Shaping a minibinder against a bacterial oxidase-family protein

Our target was a bacterial protein containing a pyridoxamine 5'-phosphate oxidase N-terminal domain. The site combined a largely hydrophobic stretch of helix and loop with neighboring strands and a positively charged patch.

The target sequence was: MSDEIKKEILSYLSGHLYLNLATINSNDPAQPHVSTVAYVNEGFDLYFATSVKSRKFANLKNNPKVALTIDEDEADWMKITGLQIEGEAEVVKEDQLPSVFGIYSDKFPIIKTFPANPDYRFIKITPREAWMLDYRKGFAHRDYLEL

We started from this 69-residue minibinder: MSFFEWLFTLDEETQKKELKAWLKANIEKIGDSQPEVVRFLKSLLKQVDDVSAQDIQNALEKFFFDEDD

Folding the sequences together gives this model.
Amino acid sequence: MSDEIKKEILSYLSGHLYLNLATINSNDPAQPHVSTVAYVNEGFDLYFATSVKSRKFANLKNNPKVALTIDEDEADWMKITGLQIEGEAEVVKEDQLPSVFGIYSDKFPIIKTFPANPDYRFIKITPREAWMLDYRKGFAHRDYLEL
Amino acid sequence: MSFFEWLFTLDEETQKKELKAWLKANIEKIGDSQPEVVRFLKSLLKQVDDVSAQDIQNALEKFFFDEDD
Repeated sequence: MSDEIKKEILSYLSGHLYLNLATINSNDPAQPHVSTVAYVNEGFDLYFATSVKSRKFANLKNNPKVALTIDEDEADWMKITGLQIEGEAEVVKEDQLPSVFGIYSDKFPIIKTFPANPDYRFIKITPREAWMLDYRKGFAHRDYLEL
Repeated sequence: MSFFEWLFTLDEETQKKELKAWLKANIEKIGDSQPEVVRFLKSLLKQVDDVSAQDIQNALEKFFFDEDD
């Protein structure tokens, strides 16, 4: 049961390109900030790249807590799926950059052709809790996993 | 040297020719494995003659990495 839920979540992570990221605004913690980012995963860990000039970068430097969704625009309500995750984000350290770039380039080999951009940083999201929505298992069915 | 670093050493007309060939090669290589990426690359291919190679590089970076918000 738990292993099946883990496999389902891992398959869902690997099968999508974008997530919707919620961060806590550094200049107003009562005001949520949300943005769409391209991501890759290795197991349950998620990675994305962002500019050091972005609001999300400033937000996560100030407060590492994040929430995110991955879902589809599914018109058939009997087939709705989605993934909700809460966890923490951190800037990837210099000694881990080759490994993270490898994960990214395995999914998107074309990025190997890009020149280095000094303004970009990789961010690692470590999930703590996940909710897998799957209406194919029943109306409003949600599986829960603590990580 | 990266593809784009090499590309920018060439004159503009040659840049467009090489960029078209490079886009076509990547579209073929990816094929059905990542259809959203192929759709994006095909859209860039249609625009090569209308925008700069730097514009194409910028669009690629925004597609695969986050935009500045």

All structures and binding outcomes here were computed, and none was measured. Each round mutated the best design so far, which we will call the baseline.

Round 1 made the mutations E36F/D69Q. The binder's E36, in helix 3, lay against target L17, while D69, ending the tail, contacted target H33, S54 and R55 and formed a salt bridge with K56. The variant's predicted affinity fell sharply. No reliable pose emerged, so the contacts could not explain the loss, and neither mutation could be singled out.

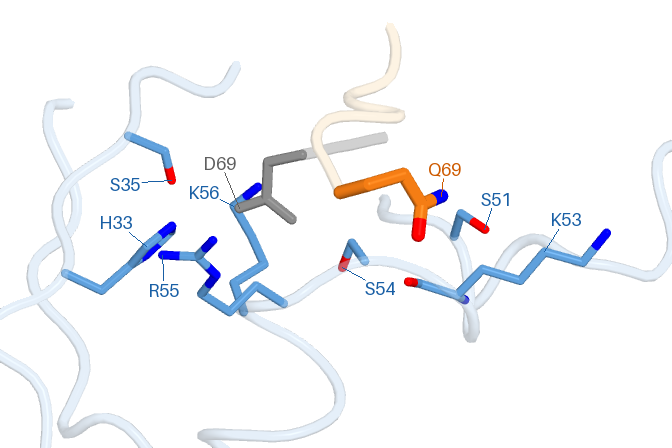
D69Q beside target H33, R55 and K56, with the old side chain gray, the new one orange and target residues blue. Only one of the repeated predictions is pictured each time, with dashes for its possible hydrogen bonds; the discussion ignores those that don't recur across predictions.

Round 2 tried F64I in helix 4, where the phenylalanine sat among the target's F108, I110, I111 and F114. Checked in silico, it looked like a large downgrade, and the binder's placement became uncertain. A smaller, branched side chain probably could not fill this hydrophobic patch as the ring had.

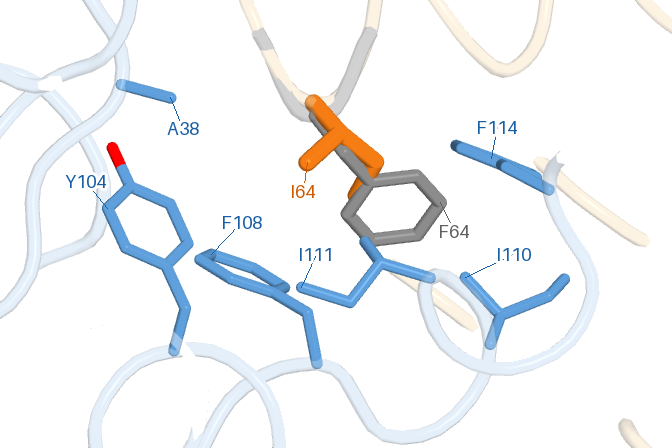
F64I among target Y104, F108, I110, I111 and F114.

Round 3 tried Q57L, also in helix 4, where the glutamine touched target P115. Applied to the baseline, it was predicted to favor binding strongly, and it was carried forward. Leucine reached target F114 as well as P115, and the binder's E67 gained contact with target Y120. A hydrocarbon side chain likely suited the two nonpolar rings better than an amide did.

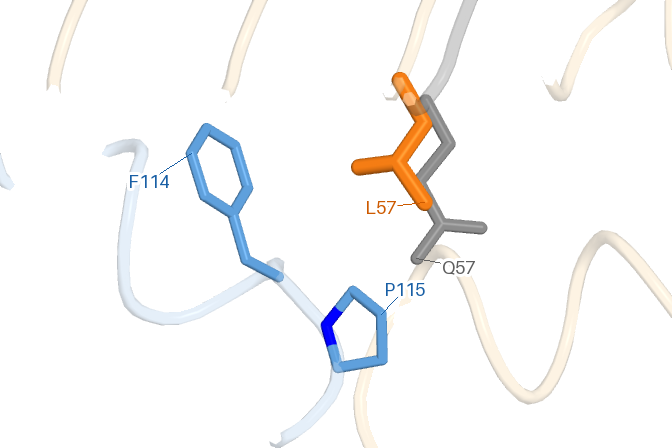
Q57L beside target F114 and P115.

Round 4 paired F4N/F63Y. F4, in helix 1, grazed the target's T113 and P115, and the backbone of F63, in helix 4, hydrogen-bonded to target Y18. The pair was predicted to make the design bind much worse. Without a dependable pose, the cause remained unclear.

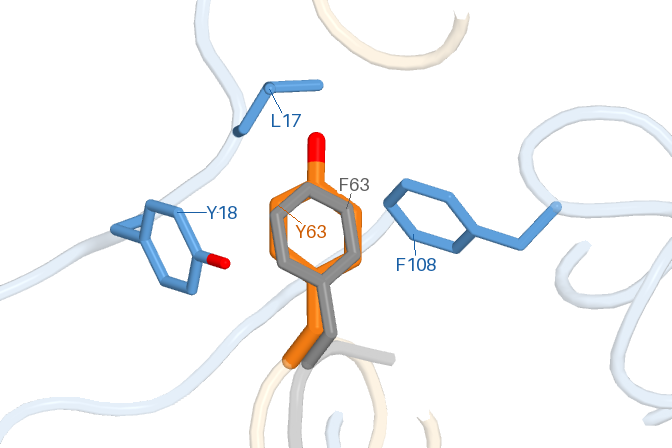
F63Y near target L17, Y18 and F108.

Round 5 combined F4T/D69Q, replacing that same lightly touching phenylalanine and the aspartate paired with target K56. Predicted affinity dropped steeply, again with no trustworthy pose. Both variants lacking F4 had now fared badly, suggesting that its ring mattered, although neither changed it alone.

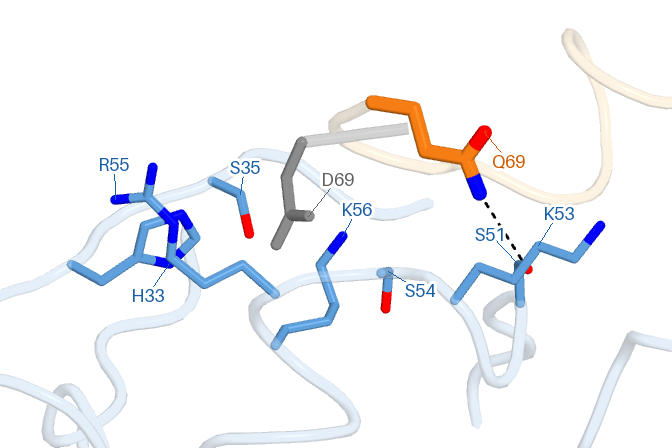
D69Q near target H33, S54, R55 and K56.

Round 6 made S2T/E67L. S2, near the binder's N-terminus, touched target T113, and E67, in the tail, hydrogen-bonded to target Y120. In silico this looked like a major upgrade, and both mutations joined the baseline. T2 hydrogen-bonded to the backbone of target T113 and reached F114. L67 lay against target Y18 and T36, pairing backbones with T36, while the binder's F65 and D66 gained hydrogen bonds to target A38 and T50, respectively. The tail may have settled better along the strands, but either mutation could have driven the gain.

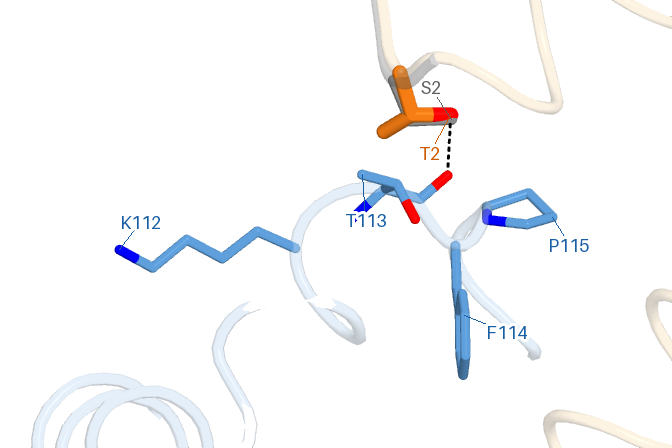
S2T beside target T113 and F114.

Round 7 tried L60M/D68S. L60, in helix 4, touched target F114, while D68 rested on target S35 and T36 and hydrogen-bonded to T36 and K56. On the baseline, the pair favored binding in the prediction, and both were kept. Methionine added contact with target I110, and serine retained the hydrogen bonds while giving up the packing. The benefit may have come from the longer hydrophobic reach, the smaller tail residue, or both.

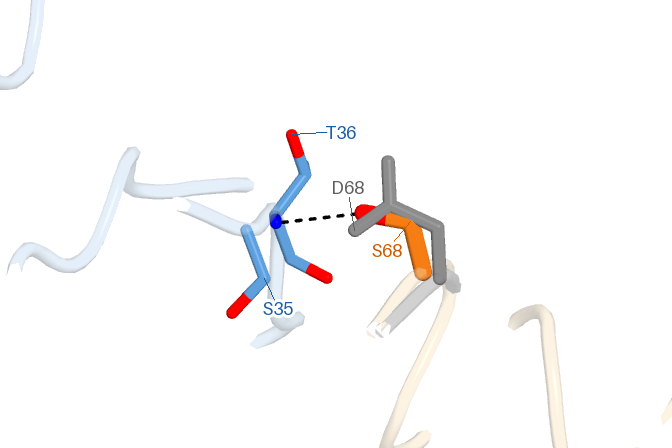
D68S beside target S35 and T36.

Round 8 made F63M/L67Y. F63 now leaned on the target's L17 and Y18, and L67 on its Y18 and T36. These mutations were expected to make the design bind worse. M63 lost target L17, and Y67 lost both packing and backbone pairing with target T36. Either loss could have loosened this edge of the interface.

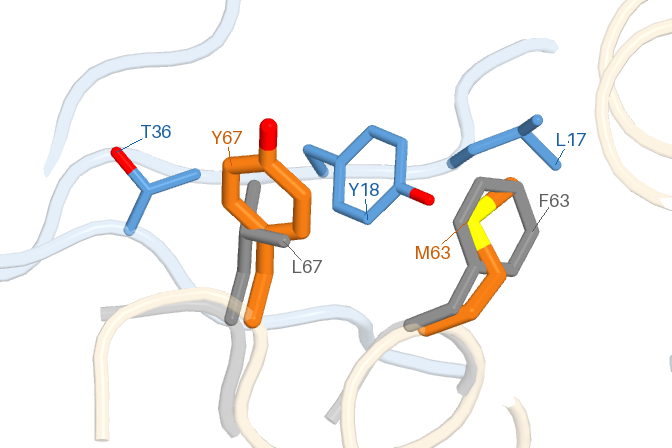
F63M/L67Y against target L17, Y18 and T36.

Round 9 tested K62R/D69A. K62, in helix 4, only brushed target Y120, while D69 engaged target S54, R55 and K56. Predicted affinity was about maintained, and the baseline stayed. Arginine found no lasting contact, and alanine just skimmed target Y120. The salt bridge seemed dispensable here, perhaps offset by new packing elsewhere, including the binder's V37 against target F108.

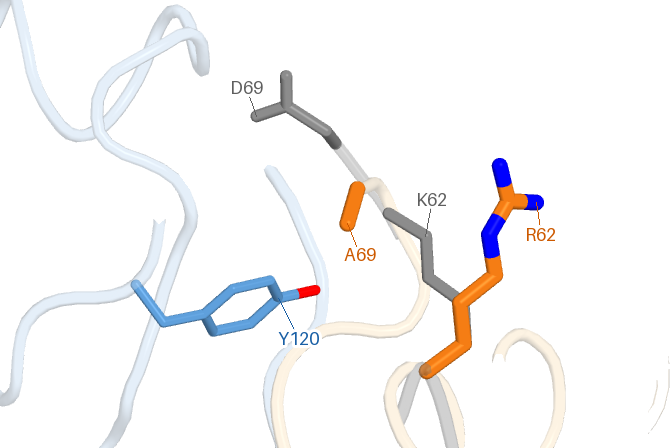
K62R/D69A near target Y120, with the old binder laid onto the new pose.

Round 10 tried E61Q in helix 4, where the glutamate lay on target F114 and hydrogen-bonded to N117. Checked computationally, it looked like a wash. Glutamine kept the packing and lost the hydrogen bond, suggesting that neither that bond nor the charge contributed much.

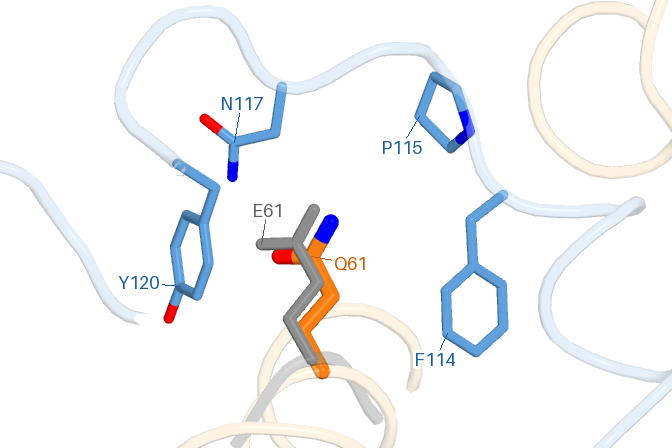
E61Q near target F114 and N117.

Round 11 made D69L, removing the carboxylate that paired with target K56. Applied to the baseline, it was binding-neutral in the model. Leucine settled instead against target T50, S51 and Y120, while the binder's S68 lost its backbone pairing with target T36. New packing may have balanced the lost polar contacts.

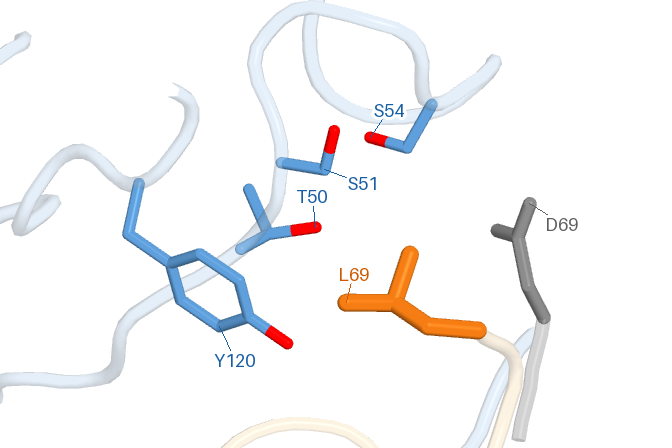
D69L near target T50, S51 and Y120, with the old binder overlaid on the new pose.

Round 12 combined L67R/S68T. Both original residues paired backbones with target T36, and L67 also touched Y18. The design was predicted to bind about as before. Both backbone pairings survived, and arginine kept leucine's packing while adding a hydrogen bond to target Y18. Its long aliphatic stem probably stood in for leucine.

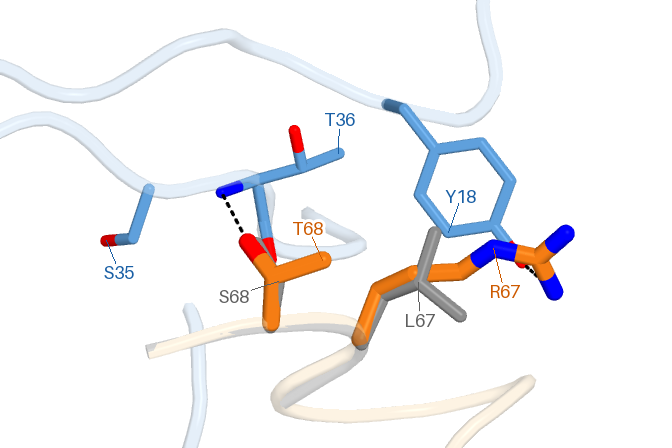
L67R/S68T along target Y18, S35 and T36.

Round 13 made F65V/L67F. F65, at the end of helix 4, nestled among target A49, Y104, I111, F114 and Y120, while L67 lay on target Y18 and T36. Computed affinity decreased greatly. Valine reached only A49 and Y120, and F67 kept its packing, but their backbone bonds to target A38 and T36 disappeared. An underfilled pocket was a plausible cause, though the bulkier residue at 67 may have shared the blame.

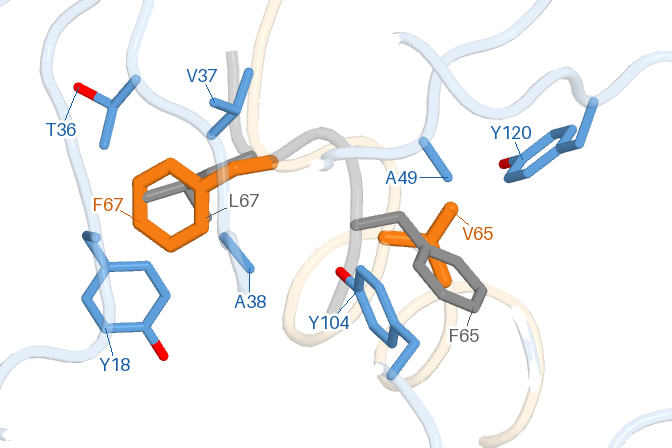
F65V/L67F among target Y18, T36, A49, Y104 and Y120.

Round 14 tried M1Q/L67K. M1 had no persistent contact, and L67 touched target Y18 and T36. In silico, the pair looked like an even trade. Q1 remained unengaged, and lysine preserved the packing and backbone pairing. As with arginine, a flexible carbon chain appeared to be sufficient at 67.

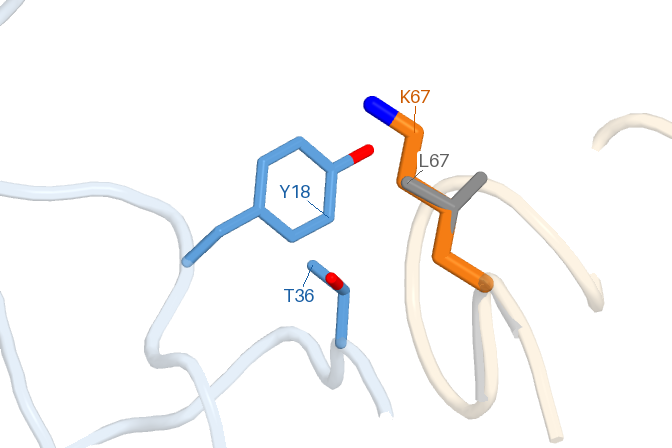
L67K beside target Y18 and T36.

Round 15 tested E5M in helix 1, where the glutamate touched target P115. Added to the baseline, it was predicted to be neutral for binding. Methionine touched the same proline and nothing new, so its greater hydrophobicity apparently found little to use.

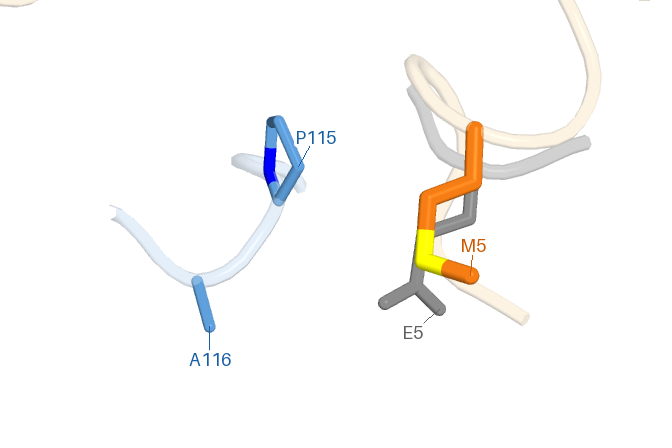
E5M beside target P115 and A116.

Round 16 paired F3S/F64Y. F3, in helix 1, rested on target T113, and F64 occupied the hydrophobic patch around target F108 and I111. The mutations were predicted to make the design bind far worse. Tyrosine kept the contacts of F64, but serine scarcely reached T113, and the binder's T2 lost its hold on target T113 and F114. That suggested a loosened N-terminus, although a cost for burying the tyrosine hydroxyl could not be excluded.

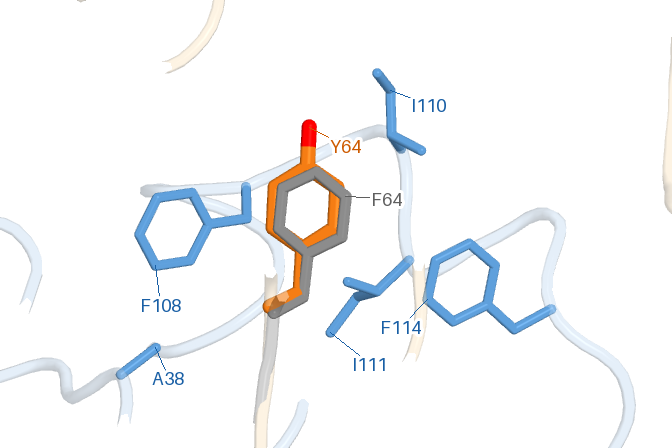
F64Y among target F108, I110, I111 and F114.

Round 17 made F63Y/D69Q. F63 touched target L17 and Y18, and D69 contacted target S54, R55 and K56. Predicted affinity held roughly steady. Tyrosine preserved the contacts at 63, while glutamine retained only target S54. This tolerance cast suspicion on E36F, F4N and F4T in rounds 1, 4 and 5, though those rounds had different baselines.

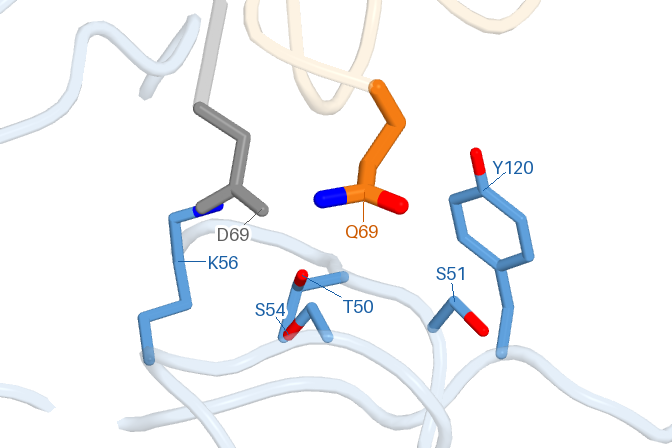
D69Q near target S54 and K56, with the old binder superimposed on the new pose.

The best design overall was the one from round 7, carrying S2T/Q57L/L60M/E67L/D68S. It was predicted to bind far better than the start, with a confidently modelled interface.

Its sequence was: MTFFEWLFTLDEETQKKELKAWLKANIEKIGDSQPEVVRFLKSLLKQVDDVSAQDILNAMEKFFFDLSD

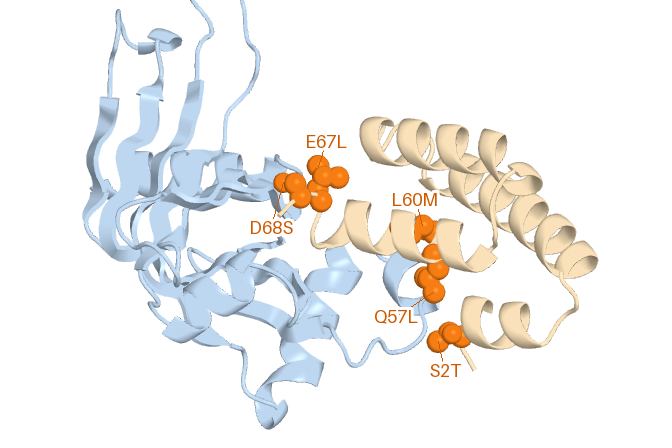
The whole final complex, with the target pale blue, the binder pale orange and side chains that differ from the start as orange spheres.

So what did this target want from a binder? The predictions favored a hydrophobic face on helix 4, against the target surface running from Y104 to P115. That meant phenylalanines at binder positions 64 and 65, leucine at 57 and, less certainly, methionine at 60. At 63, either phenylalanine or tyrosine covered target L17 and Y18. At the N-terminus, the favored arrangement was threonine at 2 and phenylalanines at 3 and 4, holding target T113 through P115.

In the tail, the predictions favored backbone pairing with target T36, with leucine, arginine or lysine at 67 and a small hydroxyl side chain at 68. Binder positions 1, 5, 61, 62 and 69 tolerated the substitutions tried on the best design. The changes to avoid were smaller side chains at 3, 4, 63, 64 or 65 and an aromatic ring at 67, bearing in mind that only the warning at 64 rested on a single mutation.